Engineer: The target is a bacterial DUF2470 domain-containing protein.

Target sequence: MAKKTLHTWEIDEIVQHMNEDHEDSLLLYARHHGGHTDAIEATLIDISQEACTLCIKALEGIKSVTIRLKRPVSDIKEAERGMVEMHFDALQGESFKSLERDLNAND

Starting minibinder: MSEQQQLVEDFIEKYEGYESGQMAAGFLRKLKANADKYSAKKLRRVLRKLGRIIIEQEKEFIAMKADFENN

Predicted complex (target, then binder):
């Protein structure tokens, strides 16, 4: 039988793991994918098949941000793969901005 | 294909086996399409920087995947 959504225990496990061990990833998600470049903290508060929700702390205060997942996730393994992918998409996106500045700089 | 386009294409082929290289494919295709706007010297410098980034991120990618698999 095809599984189509995350169970509550799966959501809890993903949320706990990301908040305990991957705060750096969550902050990258908030700054890069969420566009909150002034974020200083981020926690994962929820994940669904198509999105994750962060609670972020920024200069303007505390707010929630929803970030769409690149692909639907239906179990912990798919969610973990998505979290890793989002992390490196953010790192590479920031690197690309830096490289584009280098390309456009006067030599 | 120009020298500049060839430089970018060679880079793409070099890193196509890397996860981080595949993630950079969009940037690289755009760079190849616009490669003639830049000198070969500038392209080599930028591509060397990107190559170092890909190698470092591949190590981090492997480590992060291993962390998830060990939990």
């Amino acid at each position: 039988m095809a599984k189509k959504t995350l169970h509550t225990w799966e959501i809890d496990e993903i949320v706990q793991h990301m908040n305990e061990d991957h705060e750096d990833s969550l902050l990258l998600y908030a700054r890069h994918h969420g566009g909150h470049t002034d974020a200083i903290e981020a926690t994962l508060i929820d994940i669904s098949q198509e999105a994750c929700t962060l609670c972020i702390k920024a200069l303007e205060g505390i707010k929630s941000v929803t970030i769409r997942l690149k692909r639907p996730v239906s179990d912990i393994k798919e969610a973990e793969r998505g979290m890793v992918e989002m992390h490196f998409d953010a790192l590479q996106g920031e690197s690309f901005k830096s490289l584009e500045r280098d390309l456009n700089a006067n030599d | 294909m120009s020298e500049q386009q060839q430089l970018v294409e060679d880079f793409i082929e070099k890193y196509e086996g890397y996860e981080s290289g595949q993630m950079a494919a969009g940037f690289l295709r755009k760079l190849k399409a616009n490669a003639d706007k830049y000198s070969a010297k500038k392209l080599r410098r930028v591509l060397r920087k990107l190559g170092r980034i890909i190698i470092e991120q591949e190590k981090e990618f492997i480590a992060m995947k291993a962390d998830f698999e060990n939990n």

Analyst: All structures and outcomes here are computed by a prediction model, not measured in an experiment.

Engineer: What does Q5R do to the starting binder?

Analyst: Predicted affinity is essentially unchanged, so the starting design remains the running best. Position 5 is in the binder's first helix, where neither glutamine nor arginine keeps a steady contact with the target.

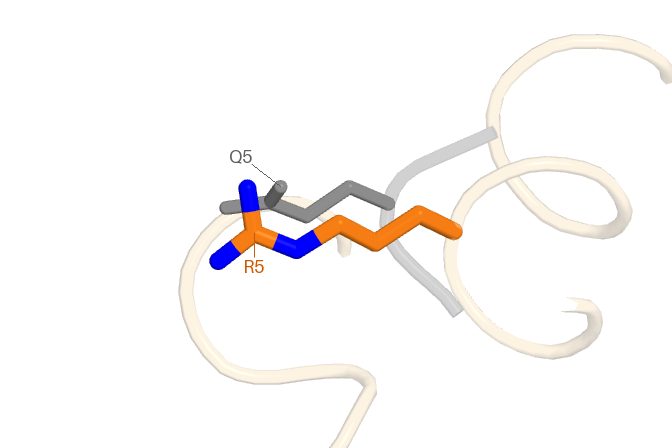
Q5R is shown with the old side chain gray and the new one orange; target residues, blue in close-ups, are too distant to appear. Here and below, any dashes link polar atoms that lie close in one sampled model; the discussion ignores those that don't recur across predictions.

Engineer: And F27Y, in the second helix?

Analyst: This candidate is more likely to bind, by the model, and becomes the running best. Binder Phe27 lies against the target's Phe96, Leu99 and Glu100. Tyrosine stays against Phe96 and Glu100 and adds a hydrogen bond to the latter, though it leaves Leu99, and binder Leu31 parts from target Leu103. A ring with a hydroxyl may suit this partly polar surface, at least in this design.

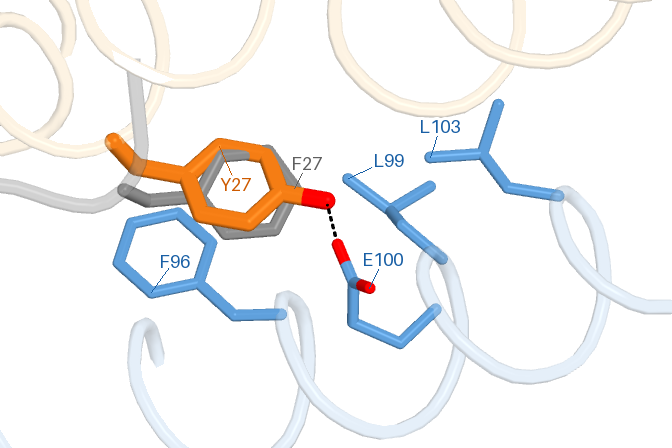
F27Y is shown with target Phe96, Leu99, Glu100 and Leu103.

Engineer: With Tyr27 carried forward, how does Q57K fare?

Analyst: Predicted affinity is far lower. Gln57, in the binder's third helix, rests on target Phe88 and hydrogen-bonds to target Gln92. Lysine brings a charge and cannot accept a hydrogen bond as the amide can, which may matter here. The model cannot place this candidate reliably, so its contacts are unknown.

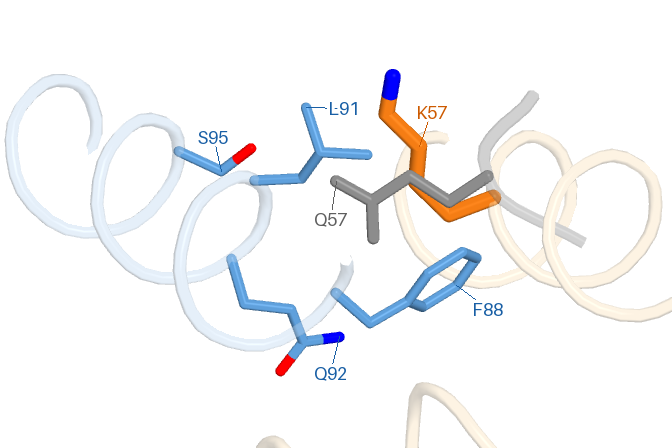
Q57K appears beside target Phe88, Leu91, Gln92 and Ser95.

Engineer: What about F68L, near the end of the third helix?

Analyst: It is expected to reduce affinity and is not kept. Binder Phe68 fits among the target's His17, Met18, His22, Glu80 and Val84, while leucine reaches only His17 and Glu80. The hydrogen bond from binder Glu60 to target His87 also goes. Leucine is still hydrophobic, but probably cannot cover this patch as a broad, flat ring does.

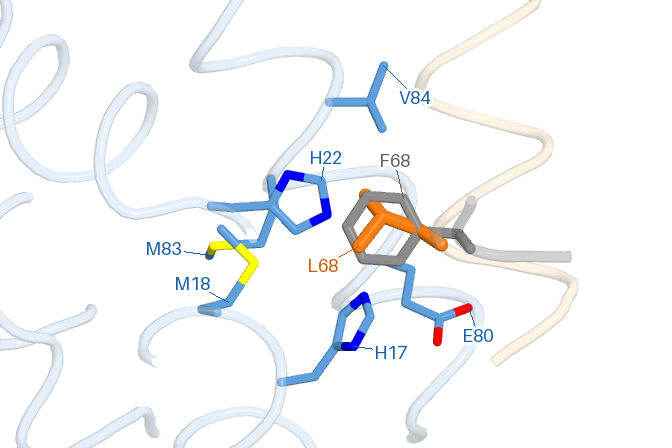
F68L is shown among target His17, Met18, His22, Glu80 and Val84.

Engineer: How about S20I, in the second helix?

Analyst: Predicted affinity is higher, making S20I/F27Y the running best. Binder Ser20 meets target Gln92 through a backbone hydrogen bond, whereas isoleucine lies against both Gln92 and target Phe88. The added side-chain bulk may be what helps. The gain comes despite losing that bond and those from binder Ala24 to target Gln92 and binder Glu60 to target His87.

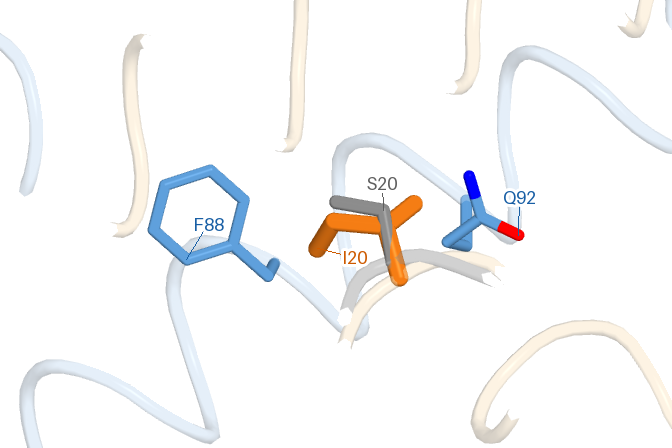
S20I appears with target Phe88 and Gln92.

Engineer: And I20T at that same position?

Analyst: The model sees little difference, and Ile20 stays. Threonine gives up the packing against target Phe88 and Gln92, but the backbone hydrogen bond to Gln92 returns, as do the bonds made by binder Ala24 and Glu60. Serine has those bonds too, so the contacts do not explain why threonine matches isoleucine. Their shared branched shape may contribute.

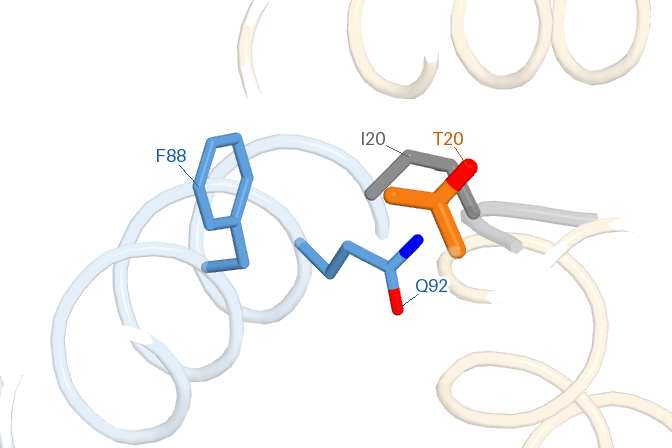
I20T is shown next to target Phe88 and Gln92.

Engineer: What happens with M23S, a turn further along?

Analyst: It is predicted to destabilize the complex severely. Binder Met23 leans on target Phe88, while serine only grazes target Asp89 and Gln92. Binder Ile20 gains a backbone hydrogen bond to Gln92, and binder Tyr27 loses its bond to target Glu100. A short polar group seems a poor replacement for a long nonpolar chain against an aromatic ring.

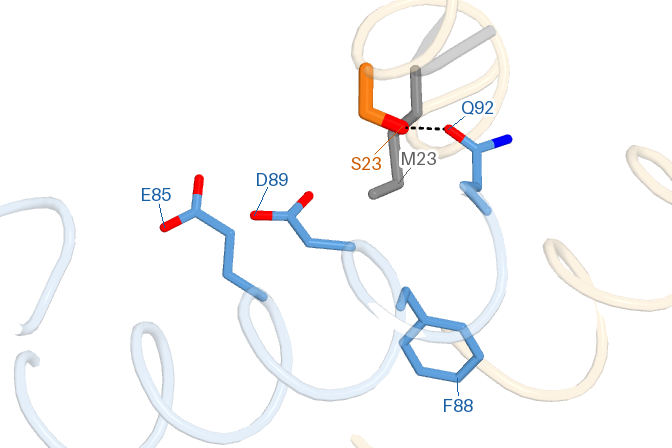
M23S appears with target Glu85, Phe88, Asp89 and Gln92.

Engineer: What does K42M do in the third helix?

Analyst: Expected affinity holds level, and the running best is unchanged. Binder Lys42 touches target Leu103, hydrogen-bonds to the target backbone at Leu103 and Ala105, and forms a salt bridge with Asp107. Methionine simply rests against target Leu103 and Asn106. Elsewhere, binder Tyr27 loses its hydrogen bond, while binder Leu28 and Leu50 reach target Phe96. New packing may offset the lost polar links.

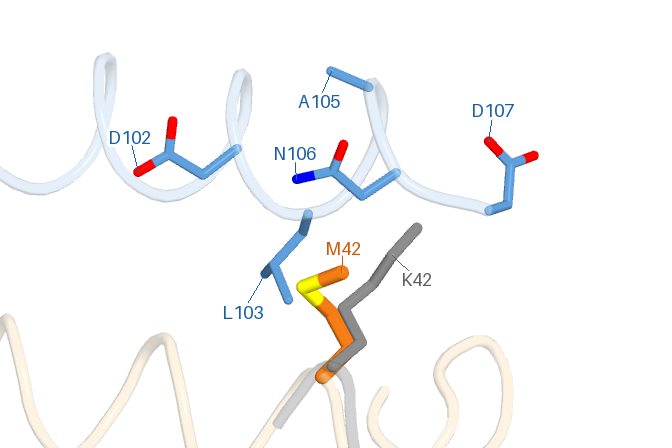
K42M is shown with target Leu103, Ala105, Asn106 and Asp107.

Engineer: And M64V, further down that helix?

Analyst: By the model, this candidate is much less likely to bind. Binder Met64 spans the target's His22, Val84, His87 and Phe88, and valine retains only Phe88. Binder Asp67 also loses its hydrogen bond to target His22, although it escapes the like charge of target Asp21. Valine is probably too short for this space, and its branching is less favorable in a helix.

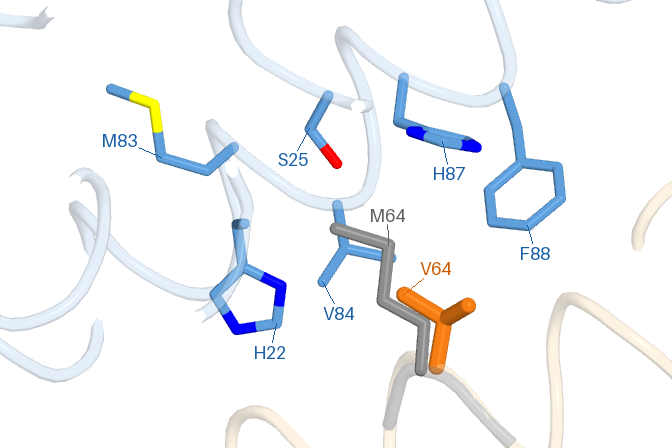
M64V appears among target His22, Val84, His87 and Phe88.

Engineer: What about M64G?

Analyst: Predicted affinity falls steeply, so Met64 stays. Glycine has no side chain to fill methionine's place and scarcely reaches target Val84. Distant contacts shift too: binder Ala24 leaves target Phe96, while binder Tyr38 gains a hydrogen bond to target Asn104. Together with valine, this suggests that position 64 needs reach, though glycine may also loosen the helix.

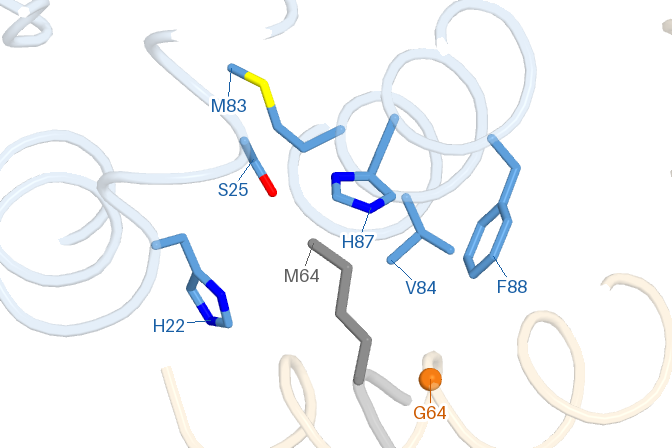
M64G is shown with target His22, Val84, His87 and Phe88.

Engineer: How does F68A compare with the running best?

Analyst: It is expected to reduce affinity greatly. Of the target patch around binder Phe68, alanine touches only Glu80. Among other shifts, neighboring binder Met64 loses target His22. A methyl group presumably leaves the ring's space empty, and the ring may also help keep its neighbor seated.

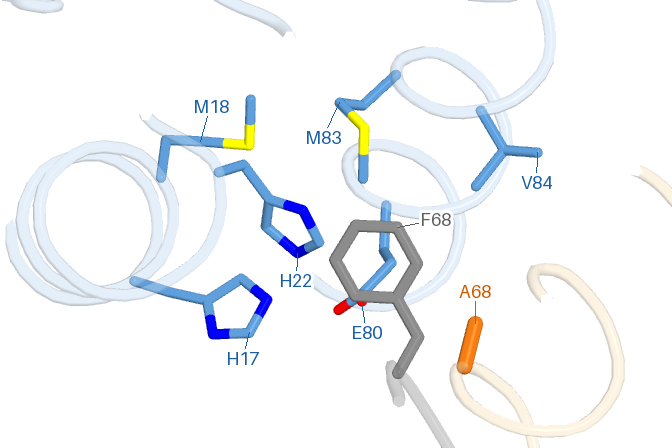
F68A appears with target His17, Met18, His22, Glu80 and Val84.

Engineer: And F68N?

Analyst: The modelled complex is far less stable. Asparagine merely brushes target His17, His22, Glu80 and Val84, where phenylalanine sits snugly, and it misses Met18. Binder Met64 again loses target His22. A small polar amide appears unable to stand in for the ring's nonpolar surface.

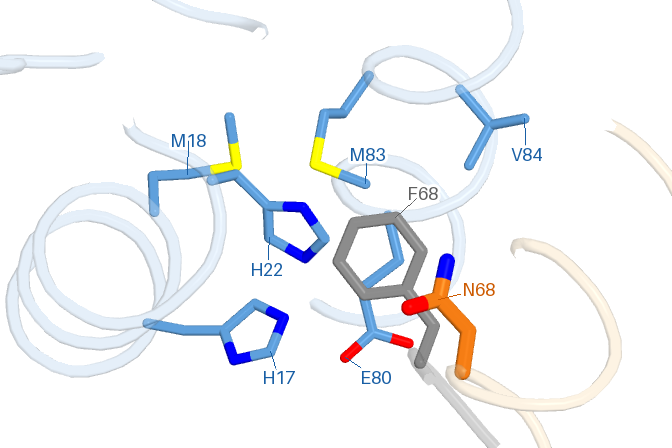
F68N is shown beside target His17, Met18, His22, Glu80 and Val84.

Engineer: What does F61L do, also in the third helix?

Analyst: This substitution is predicted to stabilize the complex, so S20I/F27Y/F61L becomes the running best. Binder Phe61 touches target Val84 and Phe88, and leucine keeps only Phe88. Elsewhere, binder Leu28 and Leu50 now meet target Phe96, and binder Tyr27 settles against target Gln92 while losing its bond to Glu100. The smaller side chain may let the helices sit more comfortably on the target, since the local contacts alone do not explain the gain.

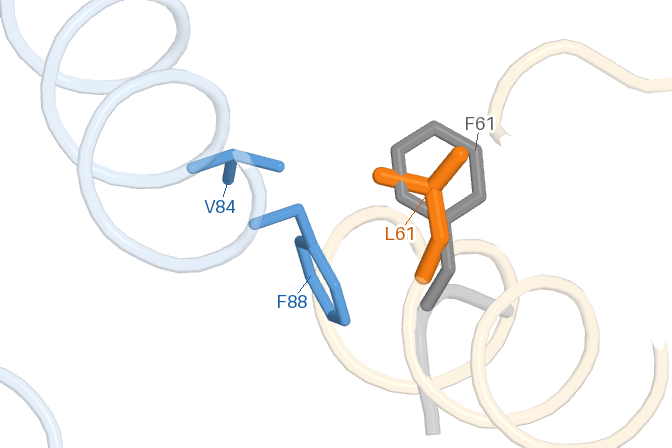
F61L appears with target Val84 and Phe88.

Engineer: On that design, how does M23Q fare?

Analyst: Binding is much less likely, by the model. Binder Met23 now lies against target Phe88 and Asp89. Glutamine leaves Phe88 for target Gln92 and Phe96, and makes backbone-involving hydrogen bonds with Asp89 and Gln92. Binder Ile20 also loses its packing on Phe88 and Gln92. As with serine, new polar contacts do not seem to repay the loss of nonpolar cover on Phe88.

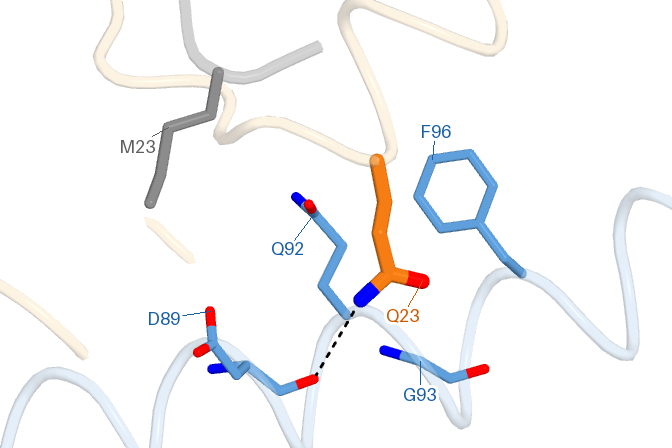
M23Q is shown with target Asp89, Gln92, Gly93 and Phe96, with the old binder overlaid on the new pose.

Engineer: What about F68L, now that Ile20 and Leu61 are in the binder?

Analyst: Predicted affinity is far lower, a larger setback than before. Leucine retains only target Glu80 from the ring's patch, this time missing His17 as well. Binder Met64 loses target His87, and binder Asp67 loses its bond to target His22. The cost of a substitution apparently depends on the rest of the binder.

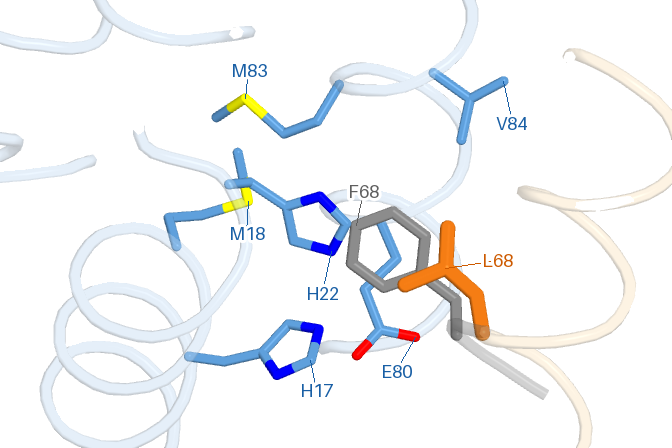
F68L appears among target His17, Met18, His22, Glu80 and Val84.

Engineer: And A24L, in the second helix?

Analyst: It is predicted to destabilize the complex sharply. Binder Ala24 sits against target Phe96. Leucine keeps that contact and adds target Gln92, but binder Met23 shifts from target Phe88 and Asp89 to Gln92, which binder Ile20 loses. The extra bulk probably pushes the helix out of position, so a residue can gain contacts at its neighbors' expense.

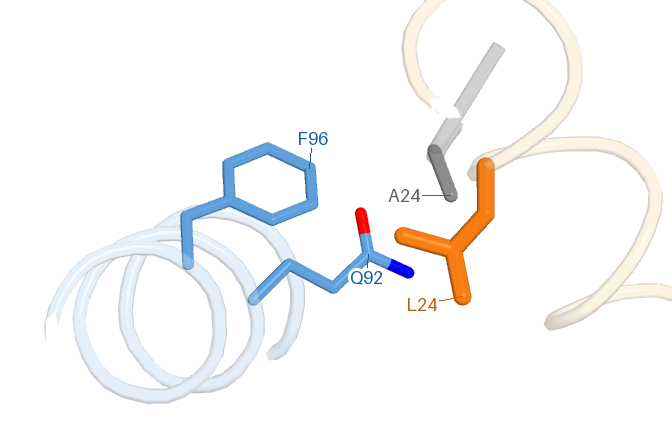
A24L is shown with target Gln92 and Phe96.

Engineer: What happens with F68H?

Analyst: A large drop in affinity is expected, and Phe68 stays. Histidine hydrogen-bonds to target His22 and touches Glu80, but loses His17, Met18 and Val84. Binder Met64 also parts from His22, and binder Gln57 loses a hydrogen bond to target Ser95. Being aromatic seems insufficient when the ring is smaller and more polar.

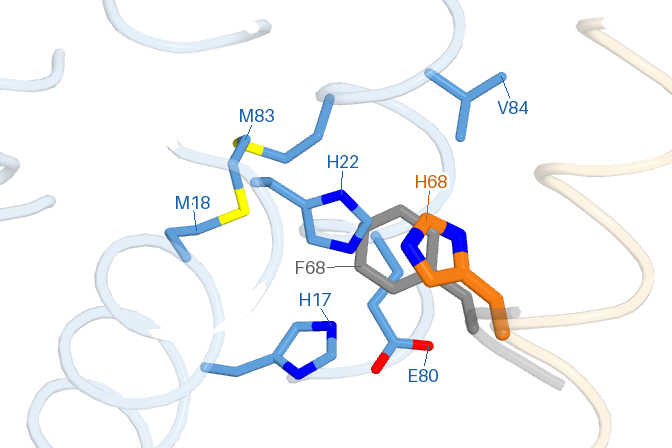
F68H appears beside target His17, Met18, His22, Glu80 and Val84.

Engineer: How about Y27F, restoring the original residue?

Analyst: The candidate is about as likely to bind, by the model, so Tyr27 is retained. Tyrosine now lies against target Gln92, Gly93 and Phe96, while phenylalanine returns to Phe96, Leu99 and Glu100. Binder Leu31 regains target Leu103, as binder Leu28 and Leu50 leave Phe96. The hydroxyl has no bond to Glu100 in the running best, which may be why it is dispensable here.

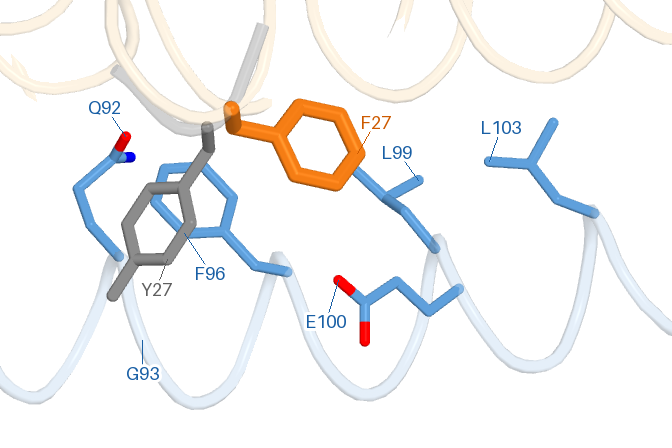
Y27F is shown with target Gln92, Gly93, Phe96, Leu99 and Glu100.

Engineer: And L43F, in the third helix?

Analyst: Predicted affinity barely moves, and the substitution is not carried forward. Binder Leu43 only skims target Leu103, whereas phenylalanine makes fuller contact. Binder Tyr27 recovers its bond to target Glu100, but binder Ile20 and Tyr27 lose their packing on target Gln92, and binder Leu28 leaves target Phe96. The gains and losses plausibly cancel.

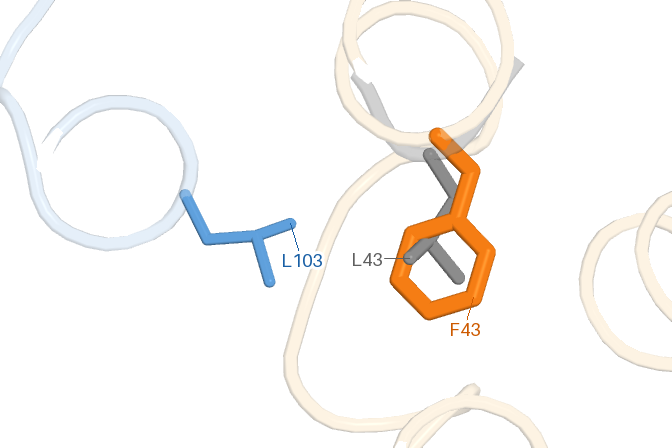
L43F appears next to target Leu103.

Engineer: Which design is best overall?

Analyst: The one carrying S20I/F27Y/F61L. Its predicted affinity is far higher than the starting design's, and the model is confident in its interface.

Final sequence: MSEQQQLVEDFIEKYEGYEIGQMAAGYLRKLKANADKYSAKKLRRVLRKLGRIIIEQEKELIAMKADFENN

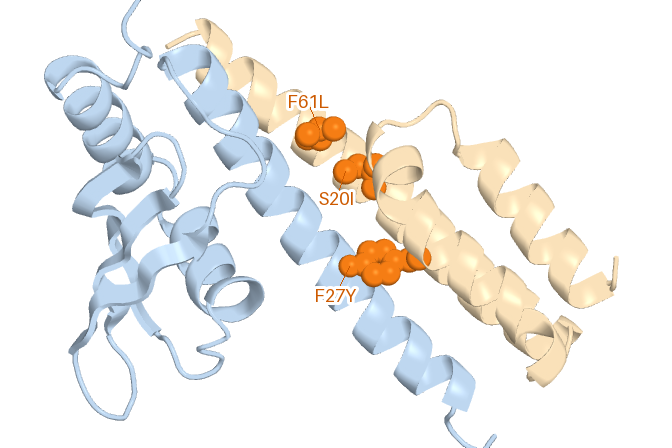
The whole final complex is shown with the target pale blue, the binder pale orange and the S20I/F27Y/F61L side chains as orange spheres.

Engineer: So what does this target want from a binder?

Analyst: The predictions favor well-fitted, largely nonpolar packing from the binder's second and third helices. Binder position 68 does best with a large hydrophobic ring, phenylalanine, against target His17, Met18, His22, Glu80 and Val84. Position 64 favors methionine's long, flexible chain beside target His22, Val84 and His87. Around target Phe88, the preferred binder residues are Met23, Leu61 and isoleucine or threonine at 20, along with Gln57, whose neutral amide bonds to target Gln92 and Ser95. Against target Phe96, the model favors a small residue at 24 and accepts either tyrosine or phenylalanine at 27.

There is more freedom near the target's Leu103, where binder position 42 tolerates methionine and 43 tolerates phenylalanine. The predictions argue against shortening 64, putting smaller or more polar residues at 68, making 23 polar, placing lysine at 57 or enlarging 24 to leucine. They also discourage trading the packing at 23 or 68 for a new hydrogen bond.